# A helical minibinder against MtrA

A lone aspartate, flanked by two valines near the start of a helix, marks this site on the DNA-binding response regulator MtrA from Pseudomonadota. Beside it lie a short loop and another helix, whose hydrophobic face is edged with glutamates.

Target sequence: MREPPAMPRSHRQRVKTILVVDDELASAEVLSLILEEEGYRTFCAANGQQGLARVRDVRPHLVVLDYMMPVMNGAEMGAALRASADTRDIRILMNSSLPEDAVRTHFSKYDAFLRKPYNVDVALTLIAKLLNGDQQLR

Starting binder, 92 residues: EEDEEEEEEEEEEELEEELKRDLKIAEVLMEQLIQYYEQFEEVAGEGGEGEETEEELEQLERSMIKLFIAYIRVMRRIIEYLEEREELEERQ

A model of the two together, with the target as the first chain:
């Protein structure tokens, strides 16, 4: 049985990387730990400015992005991600205590929305769909 | 010698920072578990019936299981840090 042509040497392309941006850093780390249990590689940032720096360093496939943050909020970080060709294809999950309609008034170019407080099981299902959306058509 | 003492002090400080971080994570995990348990009791106690109530209870149970598993993993890391710290103290 012959396998298809070999994948690139980096097998890390099959492991999805998620950046969790939330000013409540311990809560971000809890979500990060849960995501690691699901097989994702994860990183955290405490505001949009740190988030953008971390995006440059780790090149995540998905950013879970809190809206209400000091220094640089989620709308500002989201807009910055969409403005650059290097980052415009990164998936964005907006995670906010505000209703989606209110958030969309300020930033609407995200891929999914998760209202706080949220059910962890629901969050994990949504994240899996975002990361496998292009591959779900197989 | 003197460089080794500085490396040991840095190692101890990193270990303490990792321990402090994991203790905070464990605290947040337990707080979330308690909140899910309270929500589960509230939904079940209101006596709601039907598929929507059953689905909500199942979602809460799955979330609690995932949080509990994460909690166990963090507690194991904390135990490992405590064991490593004890080994460092014995070198003195």
């Amino acid at each position: 049985m012959r396998e298809p042509p070999a994948m690139p040497r980096s097998h890390r392309q099959r492991v999805k990387t998620i950046l969790v941006v939330d000013d409540e850093l311990a809560s971000a780390e809890v979500l990060s730990l849960i995501l690691e249990e699901e097989g994702y590689r994860t990183f955290c940032a405490a505001n949009g400015q740190q988030g953008l720096a971390r995006v440059r360093d780790v090149r995540p496939h998905l950013v879970v992005l809190d809206y209400m943050m000091p220094v640089m909020n989620g709308a500002e970080m989201g807009a910055a991600l969409r403005a650059s060709a290097d980052t415009r294809d990164i998936r964005i999950l907006m995670n906010s205590s505000l209703p989606e309609d209110a958030v969309r008034t300020h930033f609407s170019k995200y891929d999914a929305f998760l209202r706080k407080p949220y059910n962890v099981d629901v969050a994990l299902t949504l994240i899996a769909k975002l990361l496998n959306g292009d591959q779900q058509l197989r | 010698e003197e460089d080794e003492e500085e490396e040991e002090e840095e190692e101890e400080e990193e270990l303490e920072e990792e321990l402090k971080r994991d203790l905070k994570i464990a605290e947040v995990l337990m707080e979330q578990l308690i909140q899910y348990y309270e929500q589960f009791e509230e939904v079940a106690g209101e006596g709601g019936e039907g598929e929507e109530t059953e689905e909500e209870l199942e979602q809460l149970e799955r979330s609690m299981i995932k949080l509990f598993i994460a909690y166990i993993r963090v507690m194991r890391r904390i135990i490992e840090y405590l064991e490593e710290r004890e080994e460092l103290e014995e070198r003195q």

Structures and outcomes alike were computed rather than measured, with each effect on binding judged from a model's assessment of the predicted interface.

## Round 1: V28A + R73N

In the starting binder, V28 on helix 1 rested against target V30, and R73 on helix 2 formed a salt bridge with target E37. The model rated the variant less likely to bind, so the start remained the running best. No reliable pose emerged, though shortening both side chains plausibly cost packing and charge pairing.

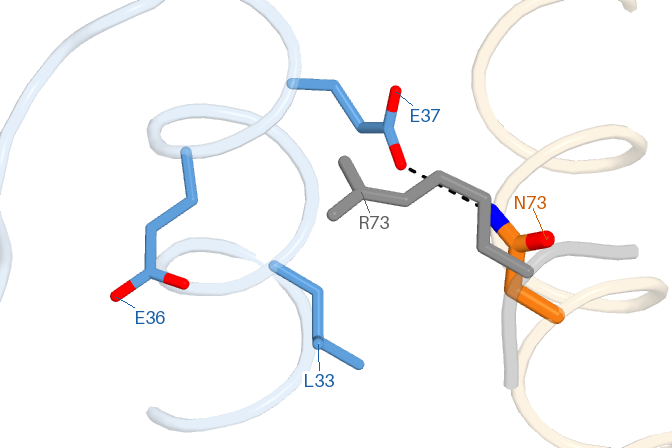
R73N near target L33, E36 and E37, with the old side chain gray, the new one orange and target residues blue. These views use one predicted model apiece and draw its polar contacts as dashes; the discussion ignores those that don't recur across predictions.

## Round 2: K24F + R62K

Binder K24 on helix 1 lay against target A26, while R62 on helix 2 made a salt bridge with the site's aspartate, D121. Predicted binding became far less likely, and the pair was dropped. The model could not place this variant with confidence, leaving no contacts to explain the result.

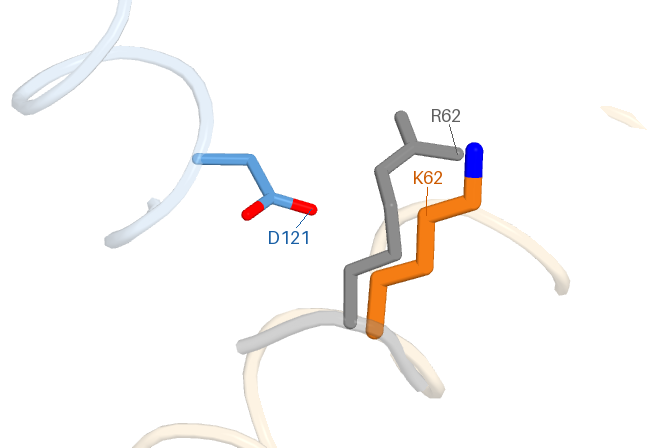
R62K beside target D121.

## Round 3: R62Q + K66R

Binder R62 paired with target D121; a turn along, K66 paired with target E38 and touched L124. By the model, this variant was less likely to bind, and it was discarded. Q62 only grazed D121, while R66 bridged to both E38 and D121. Binder S63 also lost its hydrogen bond to the D121 backbone. Reaching the aspartate from position 66 apparently did not make up for these losses.

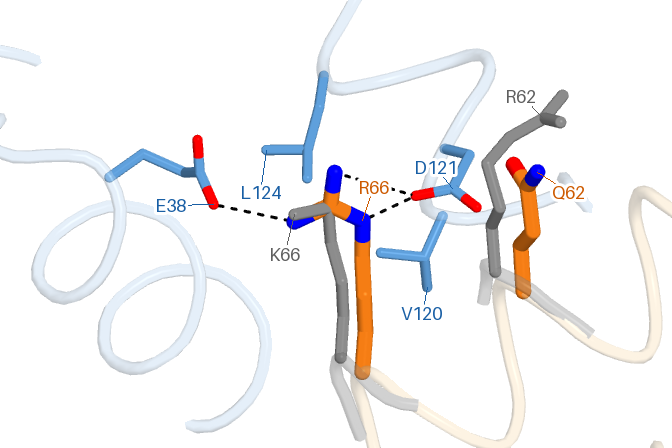
K66R and R62Q with target E38, V120, D121 and L124.

## Round 4: L60V + K66M

On helix 2, L60 just brushed target N119, and K66 held its salt bridge with target E38. The modelled likelihood of binding was about the same, so the running best stood. V60 remained marginal, and M66 gave up the bridge but packed against target D121 and L124. Binder R21 gained a salt bridge with target E29. The E38 pairing may have been dispensable, or the new contacts may have offset its loss.

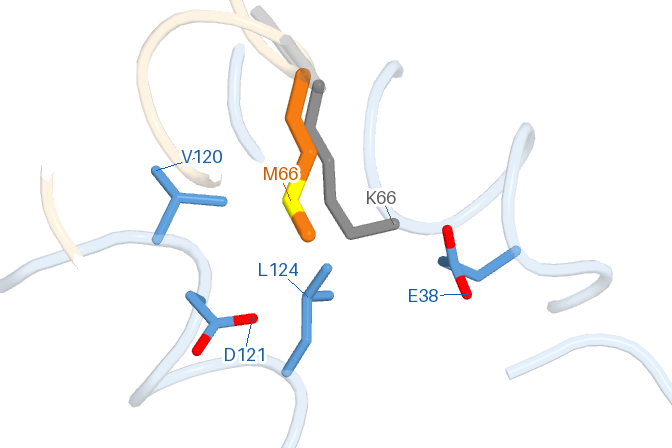
K66M among target E38, V120, D121 and L124.

## Round 5: L60F + R62P

Binder L60 skimmed target N119, and R62 was paired with target D121. The model judged binding less likely, and neither mutation was kept. F60 scarcely reached D121, P62 had no lasting target contact, and the hydrogen bonds of binder Y36 and S63 were rearranged. Proline lacks both arginine's charge and a backbone NH, so it may have disturbed helix 2 besides removing the salt bridge.

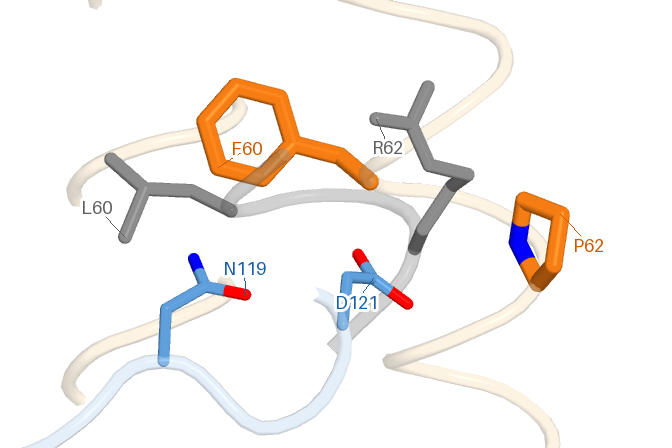
R62P and L60F near target N119 and D121.

## Round 6: I25T + Y36E

On helix 1, I25 touched target E29, while Y36 packed against target N119 and V120 and hydrogen-bonded to the backbone of Y118 and V120. This variant was more likely to bind, by the model, and became the running best.

T25 still touched E29, and E36 kept the N119 packing and the V120 backbone bond. Binder Q32 took over bonding to the Y118 backbone. Binder S63 and K66 gained packing against target D121 and V120 respectively, although S63 lost its bond to N119. A slimmer hydrogen-bond acceptor at position 36 may have let the binder settle against the loop, but neither mutation was tested alone.

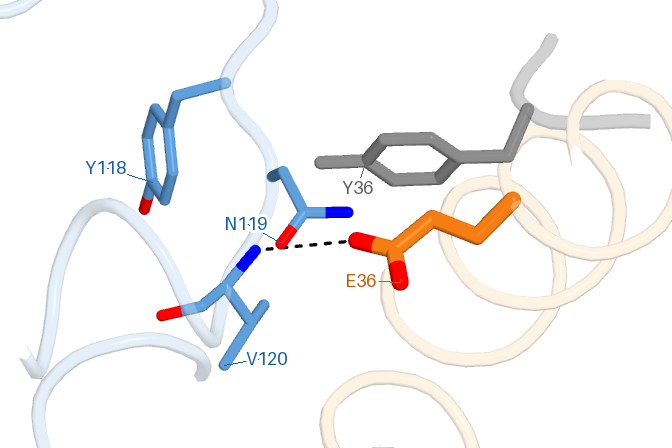
Y36E beside target Y118, N119 and V120.

## Round 7: D22R + L67M

D22 on helix 1 had no regular target partner, and L67 on helix 2 leaned on target V120. Binding came out less likely in the model, and the pair was set aside. R22 gained a salt bridge with target E29 and M67 still met V120, but binder Q32 and S63 lost their bonds to the backbone of target Y118 and D121. The new bridge seemingly did not compensate for a looser fit near the loop.

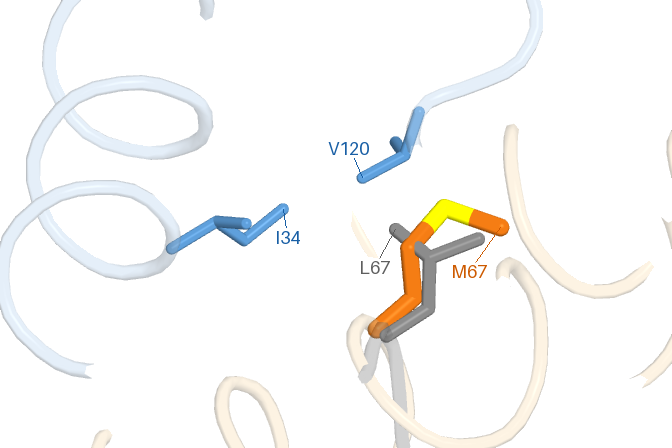
L67M with target I34 and V120.

## Round 8: L60F + S63Y

Binder L60 made glancing contact with target N119, while S63 hydrogen-bonded to the backbone of target V120 and D121. The model found the variant far less likely to bind, leaving the running best unchanged. Both new rings packed against D121, and Y63 also reached target V120 and L124, but the serine's backbone bonds and binder R62's salt bridge disappeared. The added bulk probably kept helix 2 from seating closely.

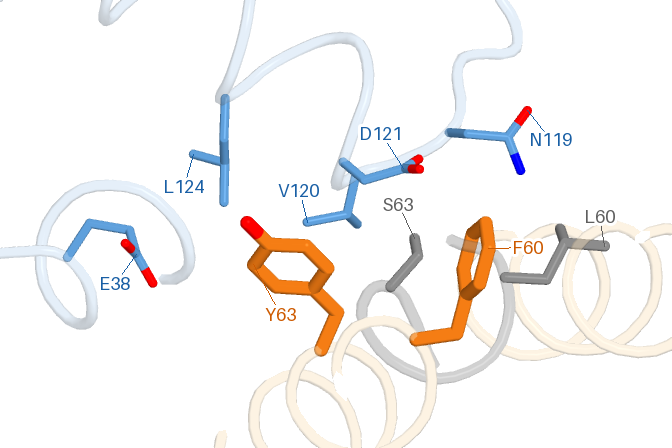
S63Y and L60F among target E38, N119, V120, D121 and L124.

## Round 9: R62K + R77E

Both helix 2 arginines formed salt bridges, R62 with target D121 and R77 with target E29. Replacing them lowered the predicted likelihood of binding, so both arginines stayed. Neither K62 nor E77 held a stable target contact. Lysine may have lacked the reach and geometry of arginine, and a glutamate would be expected to repel E29.

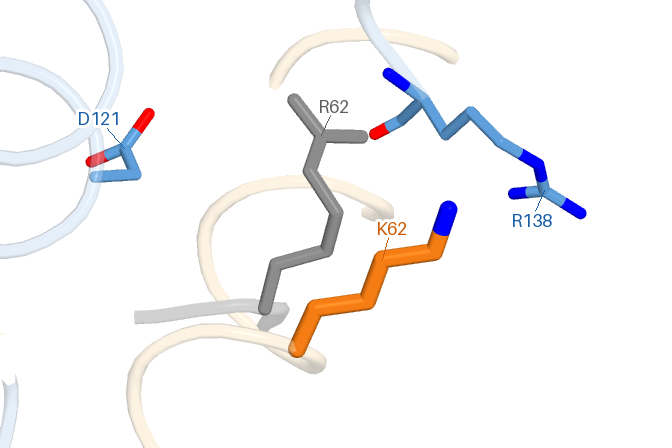
R62K with target D121 and R138.

## Round 10: L29A + Y81E

L29 on helix 1 sat against target V30, whereas Y81 on helix 2 had no persistent target contact. The model called the variant more likely to bind, and both mutations were carried forward. A29 still touched V30, and E81 stayed out of the interface. Binder L67 and A70 gained packing against target I34, and S63 shifted its packing from target D121 to V120, while Q32 lost its bond to target Y118. The smaller residue at 29 may have let helix 2 approach the hydrophobic face, though Y81E could also have contributed.

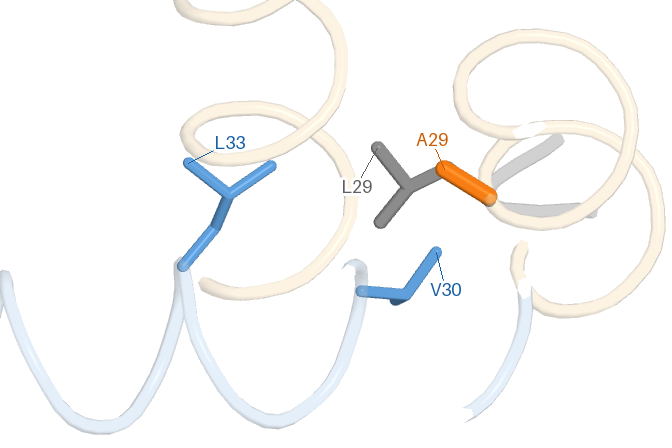
L29A beside target V30 and L33.

## Round 11: L60Q + S63E

Binder L60 hardly met target N119; S63 now hydrogen-bonded to that residue and to the backbone of target V120 and D121. Binding was far less likely by the model, and the variant was dropped. Q60 made no stable contact, and E63 touched V120 and D121 without the hydrogen bonds. Binder R62 again lost its salt bridge. As with tyrosine, size was a likely problem at 63, here perhaps compounded by a negative charge beside D121.

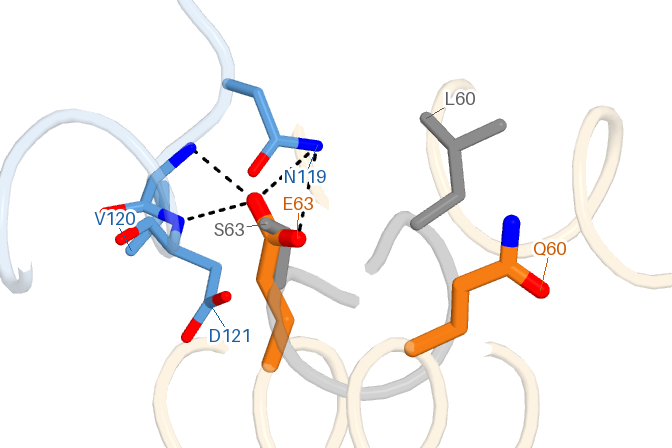
S63E and L60Q near target N119, V120 and D121.

## Round 12: T25F + K66Y

Binder T25 lay against target E29 and V30, while K66 paired with target E38 and touched V120 and L124. The aromatic replacements made predicted binding far less likely and were not kept. No dependable pose was found. Rigid rings may have crowded these positions, but there were no contacts to confirm it.

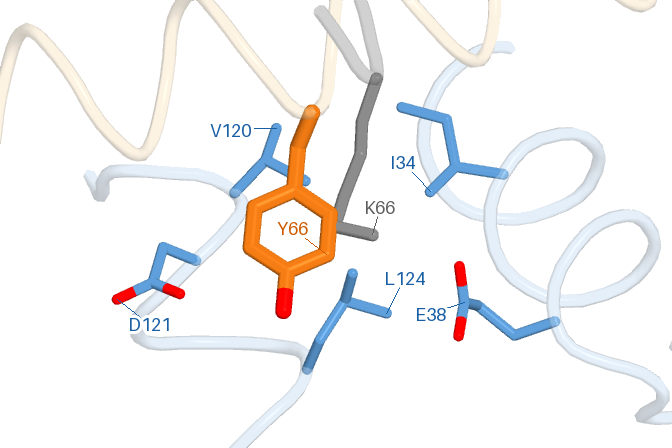
K66Y with target I34, E38, V120, D121 and L124.

## Round 13: Q59Y + R62Y

On helix 2, Q59 contacted target D121 and V122, and R62 bridged to D121. The running best held, as the model rated this variant far less likely to bind. Its placement was too uncertain to assign contacts. Tyrosine cannot supply arginine's positive charge, a possible cause consistent with the earlier R62 variants.

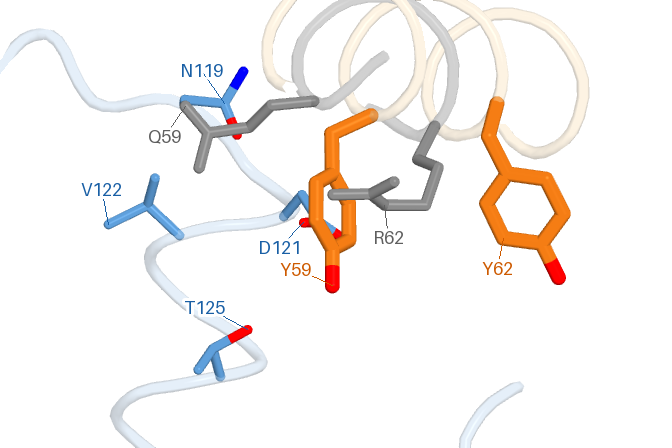
Q59Y and R62Y, laid onto the earlier design's pose, with target N119, D121, V122 and T125.

## Round 14: L23T + A70V

L23 on helix 1 had no consistent target contact, and A70 on helix 2 touched target I34. The modelled likelihood of binding rose, making this the running best. T23 remained uninvolved, while V70 packed against both L33 and I34 of the target. Valine's extra methyl groups probably filled space over this hydrophobic patch, although its effect was not separated from that of L23T.

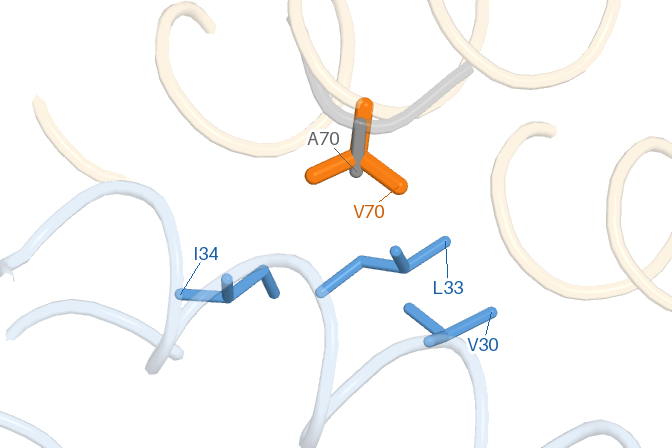
A70V with target V30, L33 and I34.

## Round 15: E18W + E54Q

Neither E18 on helix 1 nor E54 on helix 2 steadily engaged the target. The variant was about as likely to bind, by the model, and was not adopted. W18 and Q54 also found no lasting partners, which presumably explained the lack of change.

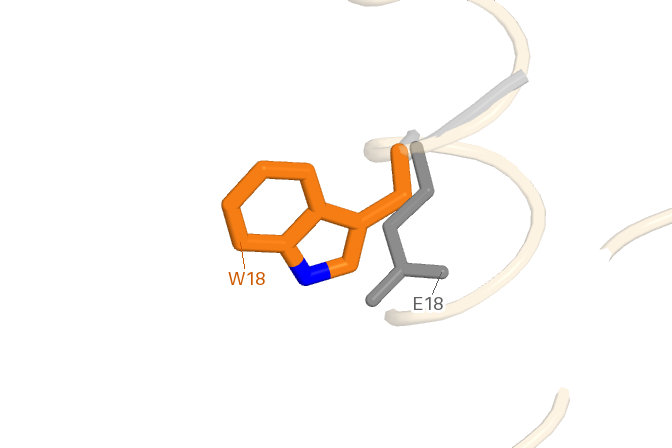
E18W, with no target residue close enough to be drawn.

## Round 16: E18W + R73K

Binder E18 lay outside the interface, while R73 formed salt bridges with target E36 and E37. The prediction hardly moved, and the running best was retained. W18 stayed clear of the target, and K73 kept the E37 bridge but not the one to E36. A positive charge reaching E37 appeared to be enough here.

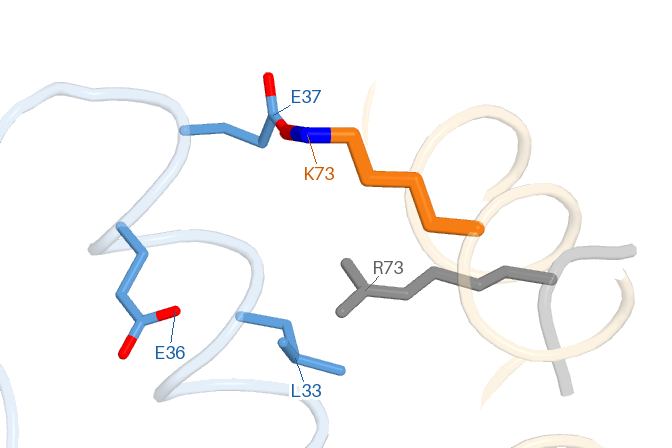
R73K near target L33, E36 and E37.

## The final design

The overall best came from round 14 and carried L23T + I25T + L29A + Y36E + A70V + Y81E. By the model, it was far more likely to bind than the start, and its interface was predicted with confidence.

Final sequence: EEDEEEEEEEEEEELEEELKRDTKTAEVAMEQLIQEYEQFEEVAGEGGEGEETEEELEQLERSMIKLFIVYIRVMRRIIEELEEREELEERQ

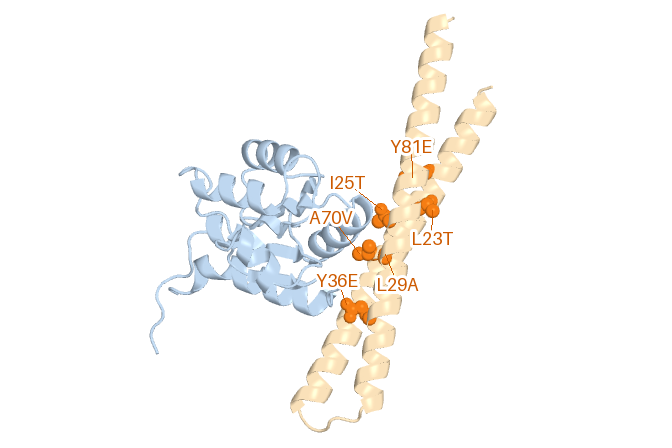
The whole final complex, with the target pale blue, the binder pale orange and side chains that differ from the start as orange spheres.

## What this target wants from a binder

Around target V120 and D121, the predictions favored arginine at binder position 62 for the salt bridge and a small serine at 63 for backbone hydrogen bonds. Every variant replacing either fared worse, although mutations always came in pairs. Glutamate at binder position 36 suited the neighboring loop.

Over target V30, L33 and I34, the model preferred modest aliphatic side chains: binder V28, A29, L67 and V70, with T25 at the edge. Positive charges at binder positions 66, 73 and 77 met the target's rim of glutamates, with methionine tolerated at 66 and lysine at 73.

The predictions argued against larger residues at 63, aromatic rings at 24, 25, 59, 62 or 66, proline at 62, and an acid facing target E29. Added contacts were not favored when they came at the expense of the close polar fit around target D121.